# A nanobody against an Aspergillus peptidylprolyl isomerase

A tyrosine on a strand of this Aspergillus peptidylprolyl isomerase offers a binder both a ring to lean on and a hydroxyl for hydrogen bonding. Its neighbors at the site include leucines, a phenylalanine and a glutamine.

Target sequence: MGLERKVLSSGNGVDFPTSQDKVTVRYTLGLYDSSKADNNFMGDVIMASYGPPQTIPLEPGSNIRGFLEGVPQMSLGEHAILTFTPDMGLGEQGVYRRDGPLVTMNIPAHTNYVLDIELLAINDKKA

Starting nanobody: QVKLEESGGGLVQAGGSLRLSCAASGRTDLIDAMGWFRQTPGKERELVAAIYWNIPKTHYADSVKGRFTISRDNAKSTVYLQMNSLKPEDTAVYYCAALLHLSLRLYWGPGTQVTVSS

Predicted complex (target, then binder):
């Protein structure tokens, strides 16, 4: 399993989401860049929640595996960096898209993902 | 896991206007952005305009800036493209596209033909 979790700020240590839950998160997803150690190895940003938090379900098949397998390891209120291999994203071949919110997603082959994520709620239970 | 349905295409004279609509159904609670692409035969689809779903931010291709306006109605899960001052080079199939949070792939509508005659 190619998922690594680095806790930036602890959650409550008792409330963990399951695959039956929806979670409210603030996040930034980028490409792994080994030269960015001072930014938790986050290189180019490919997607983010942008301001307001987003409520996202955890049911299998609903999303990329890095999110679906990583978030259940976080407790309510936790802020973490999830780093995961391409098979837990869109696969080894990558994705090329051009500029703009629908076209700035240029994901080279064999590139790891870095997900900076804050778990703000599990269903209706807020941090 | 969204389904997109475009409407509003057709034939218009150069200098005229059209308004495209695209309604989303399914997992519309996860929409990150929606937008419009267009394609002429033998070419790649190109981005025309995009709008973020949860912040007041838009993007336009240089070729349409000042002439086209993208807007949204979140309650109806619908995006619009107002196309003014149309030119023959705007003739294309126009496709609605949606990006869902953390899905990392685009969902596409079936497309609608826009034909601008001189």
């Amino acid at each position: 399993m190619g998922l690594e979790r680095k806790v930036l700020s602890s959650g409550n240590g008792v409330d963990f989401p399951t695959s039956q839950d929806k979670v409210t998160v603030r996040y930034t997803l980028g490409l792994y860049d080994s030269s960015k150690a001072d930014n938790n190895f986050m290189g180019d940003v490919i997607m983010a929640s942008y301001g307001p938090p987003q409520t996202i379900p955890l049911e299998p098949g609903s999303n990329i595996r890095g999110f679906l397998e990583g978030v259940p390891q976080m407790s309510l209120g936790e802020h973490a960096i999830l780093t995961f291999t391409p098979d837990m994203g869109l696969g080894e071949q990558g994705v090329y898209r051009r500029d703009g919110p629908l076209v700035t997603m240029n994901i080279p082959a064999h590139t790891n993902y870095v997900l900076d994520i804050e778990l703000l709620a599990i269903n209706d239970k807020k941090a | 896991q969204v389904k997109l349905e475009e409407s509003g295409g057709g034939l218009v004279q150069a200098g005229g206007s059209l308004r495209l609509s695209c309604a989303a159904s399914g997992r519309t609670d996860l929409i990150d952005a929606m937008g419009w692409f267009r394609q002429t035969p033998g070419k790649e689809r190109e981005l025309v305009a995009a709008i973020y779903w949860n912040i007041p931010k838009t993007h336009y291709a240089d070729s349409v800036k000042g002439r086209f306006t993208i807007s949204r109605d979140n309650a109806k899960s619908t995006v619009y493209l107002q196309m003014n001052s149309l030119k023959p080079e705007d003739t294309a199939v126009y496709y609605c596209a949606a990006l869902l949070h953390l899905s990392l792939r685009l969902y596409w509508g079936p497309g609608t033909q826009v034909t601008v005659s001189s």

All structures and binding outcomes described here are computed predictions, not laboratory measurements. Residues are numbered sequentially along each chain, without an antibody numbering scheme.

That tyrosine, target Tyr27, meets the nanobody's CDR3 loop, while CDR2 lies against target Tyr50 and Pro101. Each trial makes one swap in the parent sequence, meaning the best design so far, and is judged against it.

## 1. Leucine in place of His101

His101, in the binder's CDR3, hydrogen-bonds to target Tyr27 and Gln54, rests against Ser49, and makes a backbone hydrogen bond to Asn63. Leucine is disfavored by the calculation.

It keeps the backbone bond and touches target Gln54 and Ile56, but the side-chain hydrogen bonds disappear and binder Leu30 loses contact with Ile56. The missing bonds need not be the cause, since leucine's shape may simply fit this space less well.

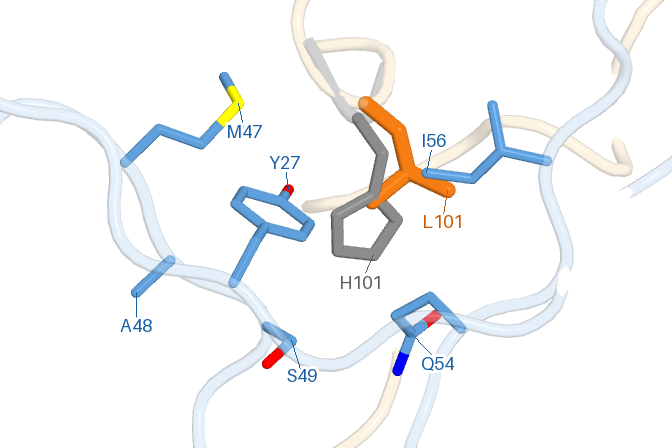
Leucine (orange) in place of His101 (gray), with target residues including Tyr27, Gln54 and Ile56 in blue. The close-ups each come from a single predicted structure, whose polar contacts are dashed; the text goes by what most predictions agree on, which may be fewer bonds.

## 2. Phenylalanine in place of Leu102

Binder Leu102, also in CDR3, sits against a hydrophobic cluster of target Tyr27, Leu29 and Phe67. Putting phenylalanine here brings a predicted loss.

The ring keeps those partners and adds target Ile56, Asn63, Ile64 and Leu115. However, binder Leu104 loses target Met47 and Ile64, and binder His59 loses target Pro101. The extra bulk seems to be accommodated at the expense of packing elsewhere.

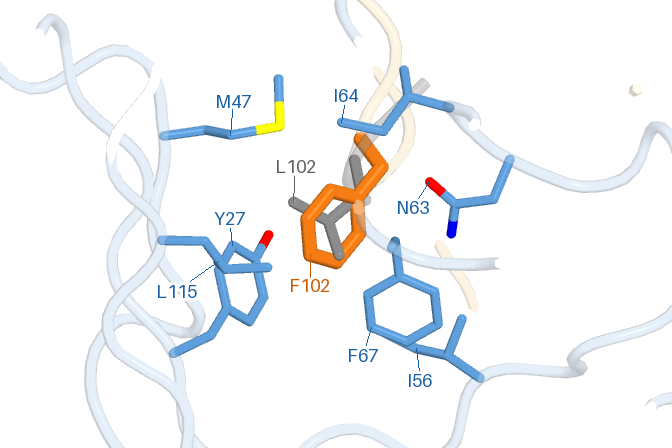
Phenylalanine in place of binder Leu102, among target Tyr27, Ile64, Phe67 and Leu115.

## 3. Phenylalanine in place of Leu99

Leu99 of CDR3 touches target Met47 and Met105. With phenylalanine, predicted binding is about the same, and the parent sequence stays.

The ring retains target Met47 and trades Met105 for Val95, Arg97 and Leu102. One set of packing contacts apparently substitutes for another.

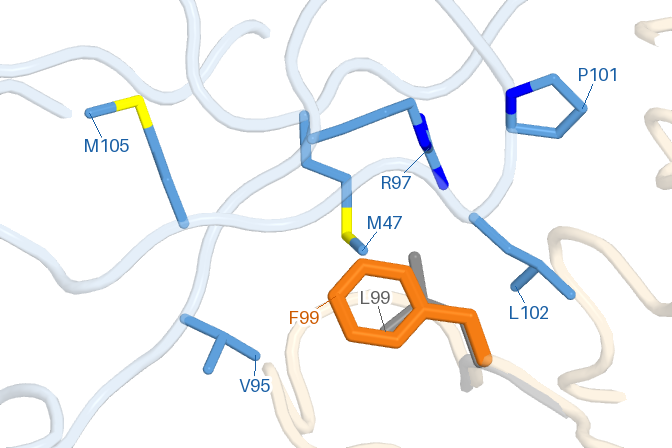
Phenylalanine in place of Leu99, with target Met47, Val95, Arg97 and Met105.

## 4. Phenylalanine in place of His101

This swap puts a nonpolar ring where the binder's histidine hydrogen-bonds to target Tyr27 and Gln54. The calculation disfavors it.

Like leucine, phenylalanine touches target Gln54 and Ile56 and keeps the backbone bond to Asn63, while binder Leu30 loses Ile56. The repeated pattern suggests that a bulky nonpolar group here intrudes on its neighbor's packing.

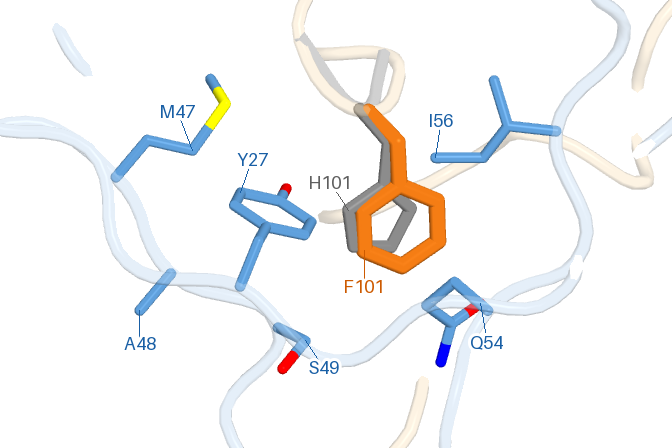
Phenylalanine in place of His101, beside target Tyr27, Gln54 and Ile56.

## 5. Tryptophan in place of Tyr52

Tyr52 of CDR2 lies against target Tyr50 and Pro101. Tryptophan produces neither a clear predicted gain nor a loss, and is not kept.

It preserves both contacts and also reaches target Gly100. Either aromatic ring probably covers the useful part of this surface.

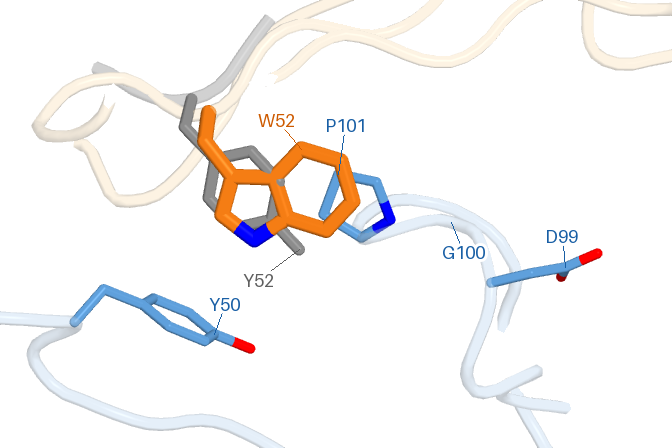
Tryptophan in place of Tyr52, with target Tyr50, Gly100 and Pro101.

## 6. Arginine in place of Leu102

Arginine brings a long, charged side chain to the binder position that contacts target Tyr27, Leu29 and Phe67. The predicted loss is large.

No reliable bound arrangement emerges, so new contacts cannot be assigned. A likely cause is the cost of stripping water from a charge to place it among hydrophobic residues.

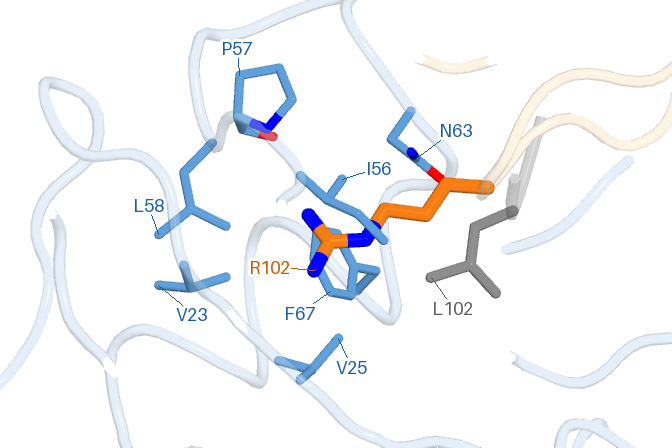
Arginine in place of binder Leu102, overlaid on the parent's pose near target Ile56, Asn63 and Phe67.

## 7. Histidine in place of Leu102

Histidine offers a compact polar ring where the binder's leucine meets target Tyr27, Leu29 and Phe67. It is strongly disfavored by the calculation.

The nanobody again cannot be placed with confidence. Because the larger phenylalanine costs less, polarity is a more plausible explanation than size.

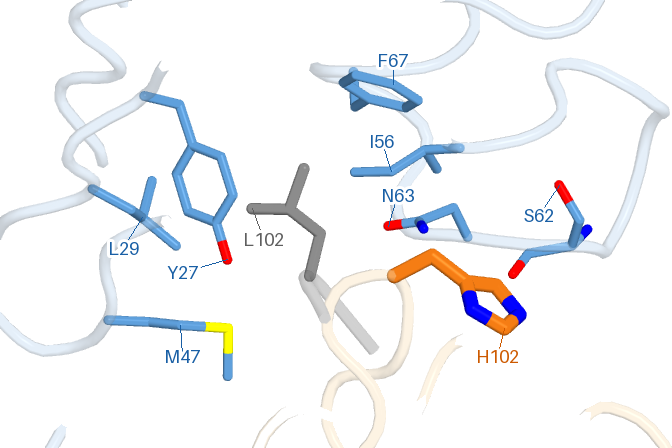
Histidine in place of binder Leu102, laid onto the parent's pose with target Tyr27, Leu29 and Phe67.

## 8. Threonine in place of Leu106

Leu106 of CDR3 rests on the target's own Leu102. Shortening it to threonine leaves the prediction essentially unchanged, so leucine stays.

Threonine gives up that contact and only grazes target Val103. The contact may be dispensable because several other binder residues also surround target Leu102 in the parent.

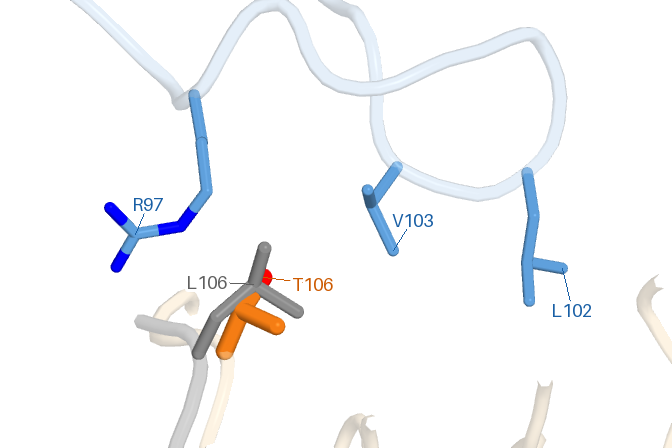
Threonine in place of Leu106, near target Arg97, Leu102 and Val103.

## 9. Valine in place of His101

Small, branched valine replaces the binder histidine that bonds to target Tyr27 and Gln54. The calculation rates the two about equally, and histidine is retained.

Valine nestles against target Tyr27, Gln54 and Ile56 and keeps the backbone bond to Asn63. Binder Leu30 holds its contacts, and binder Ile55 gains target Pro52. Compact packing that spares the neighbors can apparently make up for the side-chain hydrogen bonds.

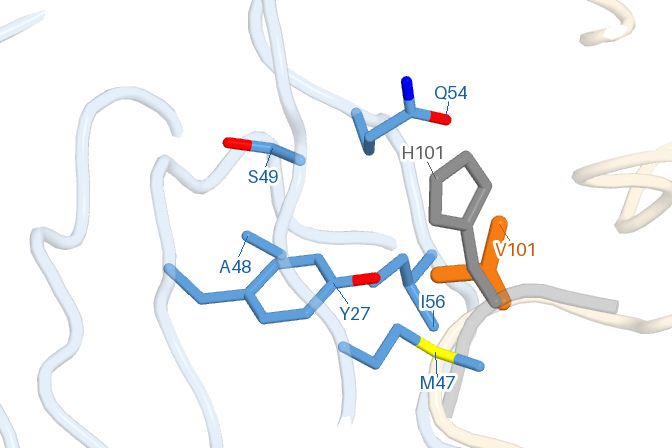
Valine in place of His101, with target Tyr27, Gln54 and Ile56.

## 10. Tryptophan in place of His101

Here the binder's histidine, next to target Tyr27, Ser49 and Gln54, gives way to a double ring. A large predicted loss follows.

The modelled complex is too uncertain for its contacts to be read. Tryptophan can donate a hydrogen bond, but it is probably too big for a space that accepts histidine and valine.

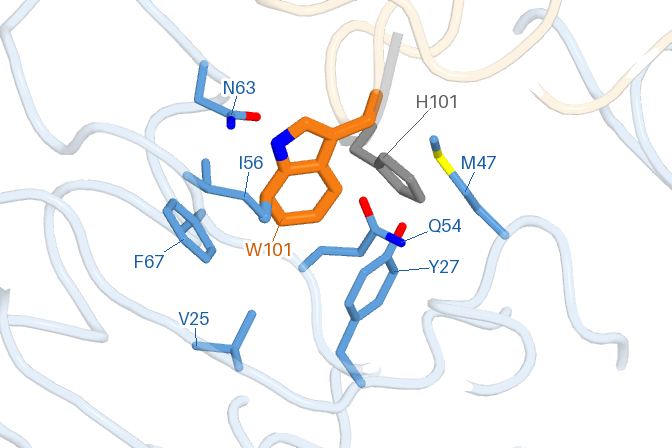
Tryptophan in place of His101, with target Tyr27, Gln54, Asn63 and Phe67.

## 11. Serine in place of Leu102

This swap puts a small hydroxyl side chain at the binder's contact with target Tyr27, Leu29 and Phe67. The calculation disfavors it heavily.

It yields no trustworthy pose. Serine is unlikely to crowd anything, so the cost presumably comes from leaving the hydrophobic cluster without a nonpolar partner.

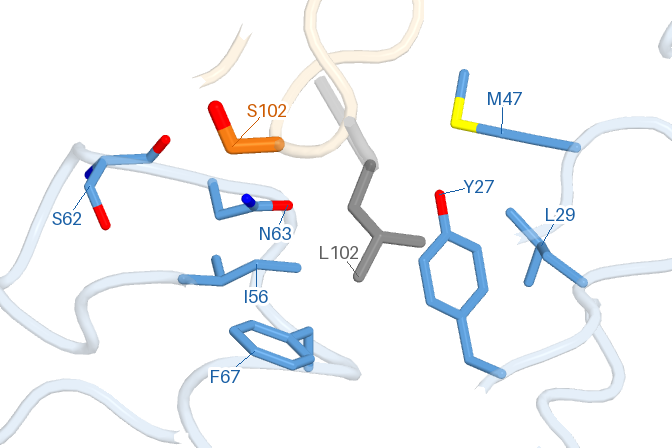
Serine in place of binder Leu102, superimposed on the parent's pose beside target Tyr27, Leu29 and Phe67.

## 12. Tryptophan in place of Arg105

Arg105 of CDR3 makes only glancing contact with target Leu90. Tryptophan is roughly neutral in the prediction and is not carried forward.

Its ring settles against target Asn63 and Leu90. The contacts do not explain why this added packing brings no benefit.

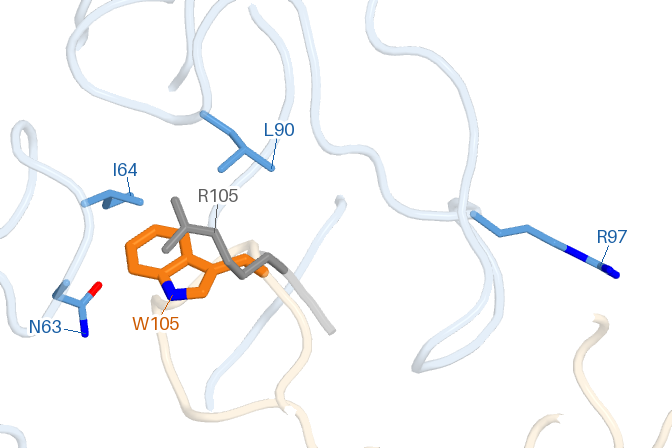
Tryptophan in place of Arg105, near target Asn63 and Leu90.

## 13. Arginine in place of Asn54

Asn54 of CDR2 just brushes target Pro52 and Gln54. Arginine is favored by the calculation and enters the parent sequence.

It lies along target Pro52 and hydrogen-bonds to Gln54 and to the backbone of Ser49 and Pro52. Backbone hydrogen bonds also appear from binder Asp29 to target Gln54 and from binder Leu102 to target Ile64, although binder Leu104 loses target Met47. Arginine's length and multiple donors probably let it engage oxygens beyond asparagine's reach.

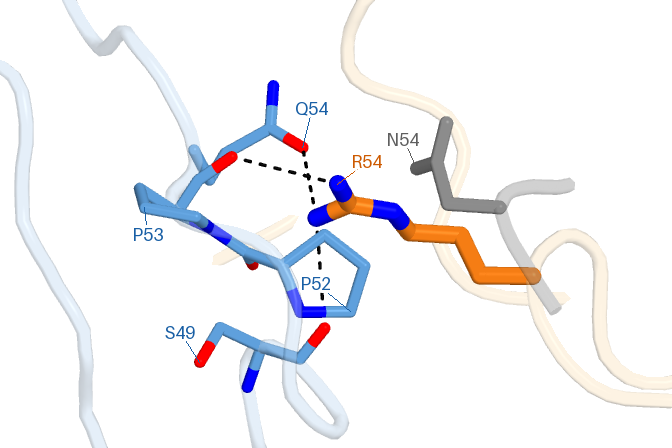
Arginine in place of Asn54, with target Ser49, Pro52, Pro53 and Gln54.

## 14. Tyrosine in place of Asp32

Asp32 of CDR1 scarcely reaches target Met47, Ala48 and Tyr50. Tyrosine gives a predicted gain and joins Arg54 in the parent sequence.

The ring packs against target Met47, Tyr50 and Pro101, and binder His101 picks up contact with target Ser49. A broad aromatic face likely suits this largely nonpolar patch better than a short, charged side chain does.

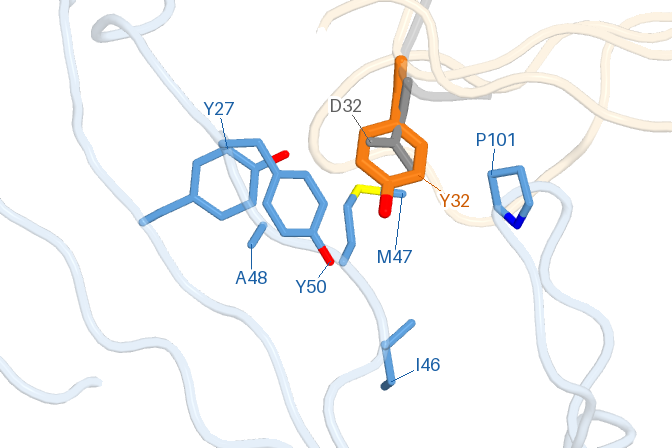
Tyrosine in place of Asp32, among target Met47, Tyr50 and Pro101.

## 15. Tyrosine in place of His101

In the updated parent sequence, His101 still hydrogen-bonds to target Tyr27, Gln54 and, through the backbone, Asn63. Tyrosine causes a large predicted loss and is dropped.

It touches target Tyr27 and Gln54 but makes none of those bonds. Binder Asp29 and Leu102 lose their backbone bonds to target Gln54 and Asn63, respectively, and binder Leu30 loses target Ile56. The longer ring appears to pry the surrounding interface loose, consistent with a size limit here.

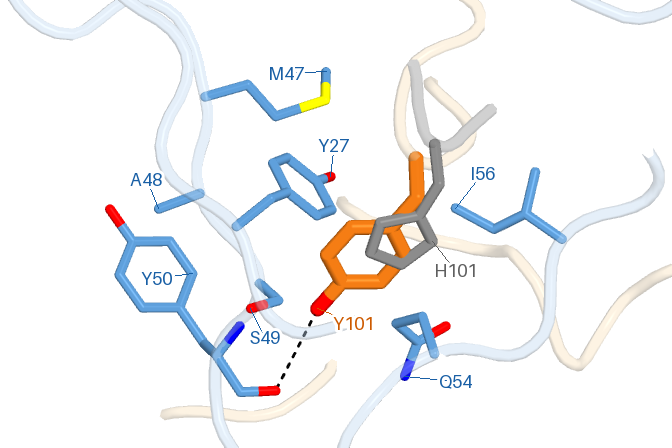
Tyrosine in place of His101, beside target Tyr27, Ser49, Gln54 and Ile56.

## 16. Phenylalanine in place of Ala33

Ala33 of CDR1 touches target Pro101 and Leu102. Phenylalanine makes little predicted difference, and alanine remains.

The ring only skims target Thr104, while binder Tyr32, Ala50 and Tyr52 all lose contact with target Pro101. Why these losses cost so little is not evident from the contacts.

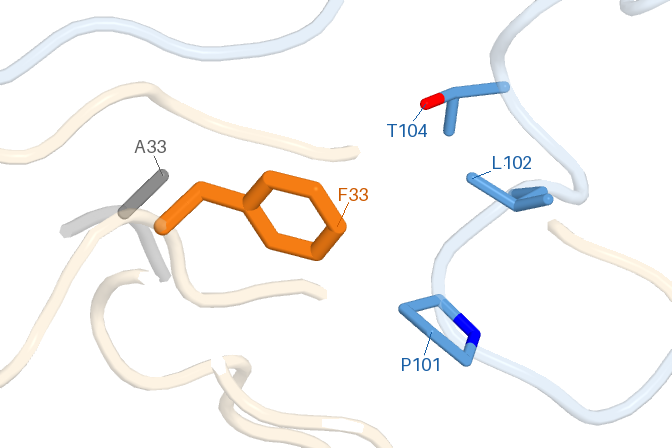
Phenylalanine in place of Ala33, with target Pro101, Leu102 and Thr104.

## What this target wants from a binder

The best design carries arginine in place of Asn54 and tyrosine in place of Asp32. It shows a large predicted gain over the start, and its interface is modelled with confidence.

Final nanobody: QVKLEESGGGLVQAGGSLRLSCAASGRTDLIYAMGWFRQTPGKERELVAAIYWRIPKTHYADSVKGRFTISRDNAKSTVYLQMNSLKPEDTAVYYCAALLHLSLRLYWGPGTQVTVSS

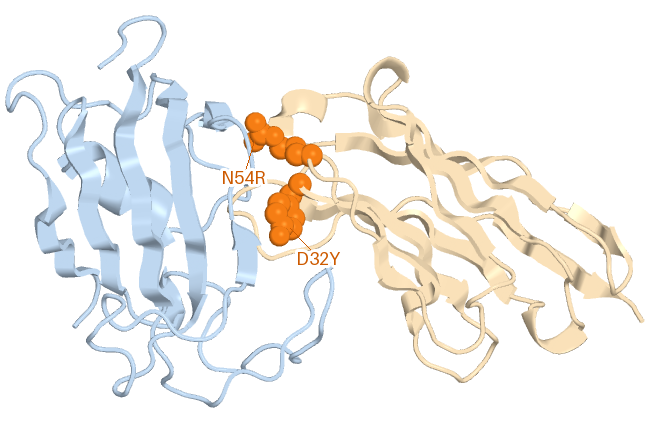
The final complex, with the target pale blue, the binder pale orange and the side chains that differ from the start as orange spheres.

The predictions favor a medium-sized nonpolar side chain at binder position 102, where leucine meets target Tyr27, Leu29, Ile56 and Phe67. Binder Leu104 extends this hydrophobic contact, though no trial tests it. Position 101 calls for a compact residue, either histidine bonding to target Tyr27 and Gln54 or valine packing against them.

The predicted gains come from CDR1 and CDR2 positions that initially make little contact. Position 54 benefits from a long hydrogen-bond donor, which in the final model reaches target Gln54 and the backbone of Pro52 and Pro53. Position 32 benefits from an aromatic ring against target Met47, Tyr50 and Pro101.

The calculation is indifferent to the swaps tried at binder positions 33, 52, 99, 105 and 106, even those that add contacts. It argues against leucine or phenylalanine at 101 and phenylalanine at 102, and most strongly against tyrosine or tryptophan at 101 and polar or charged side chains at 102.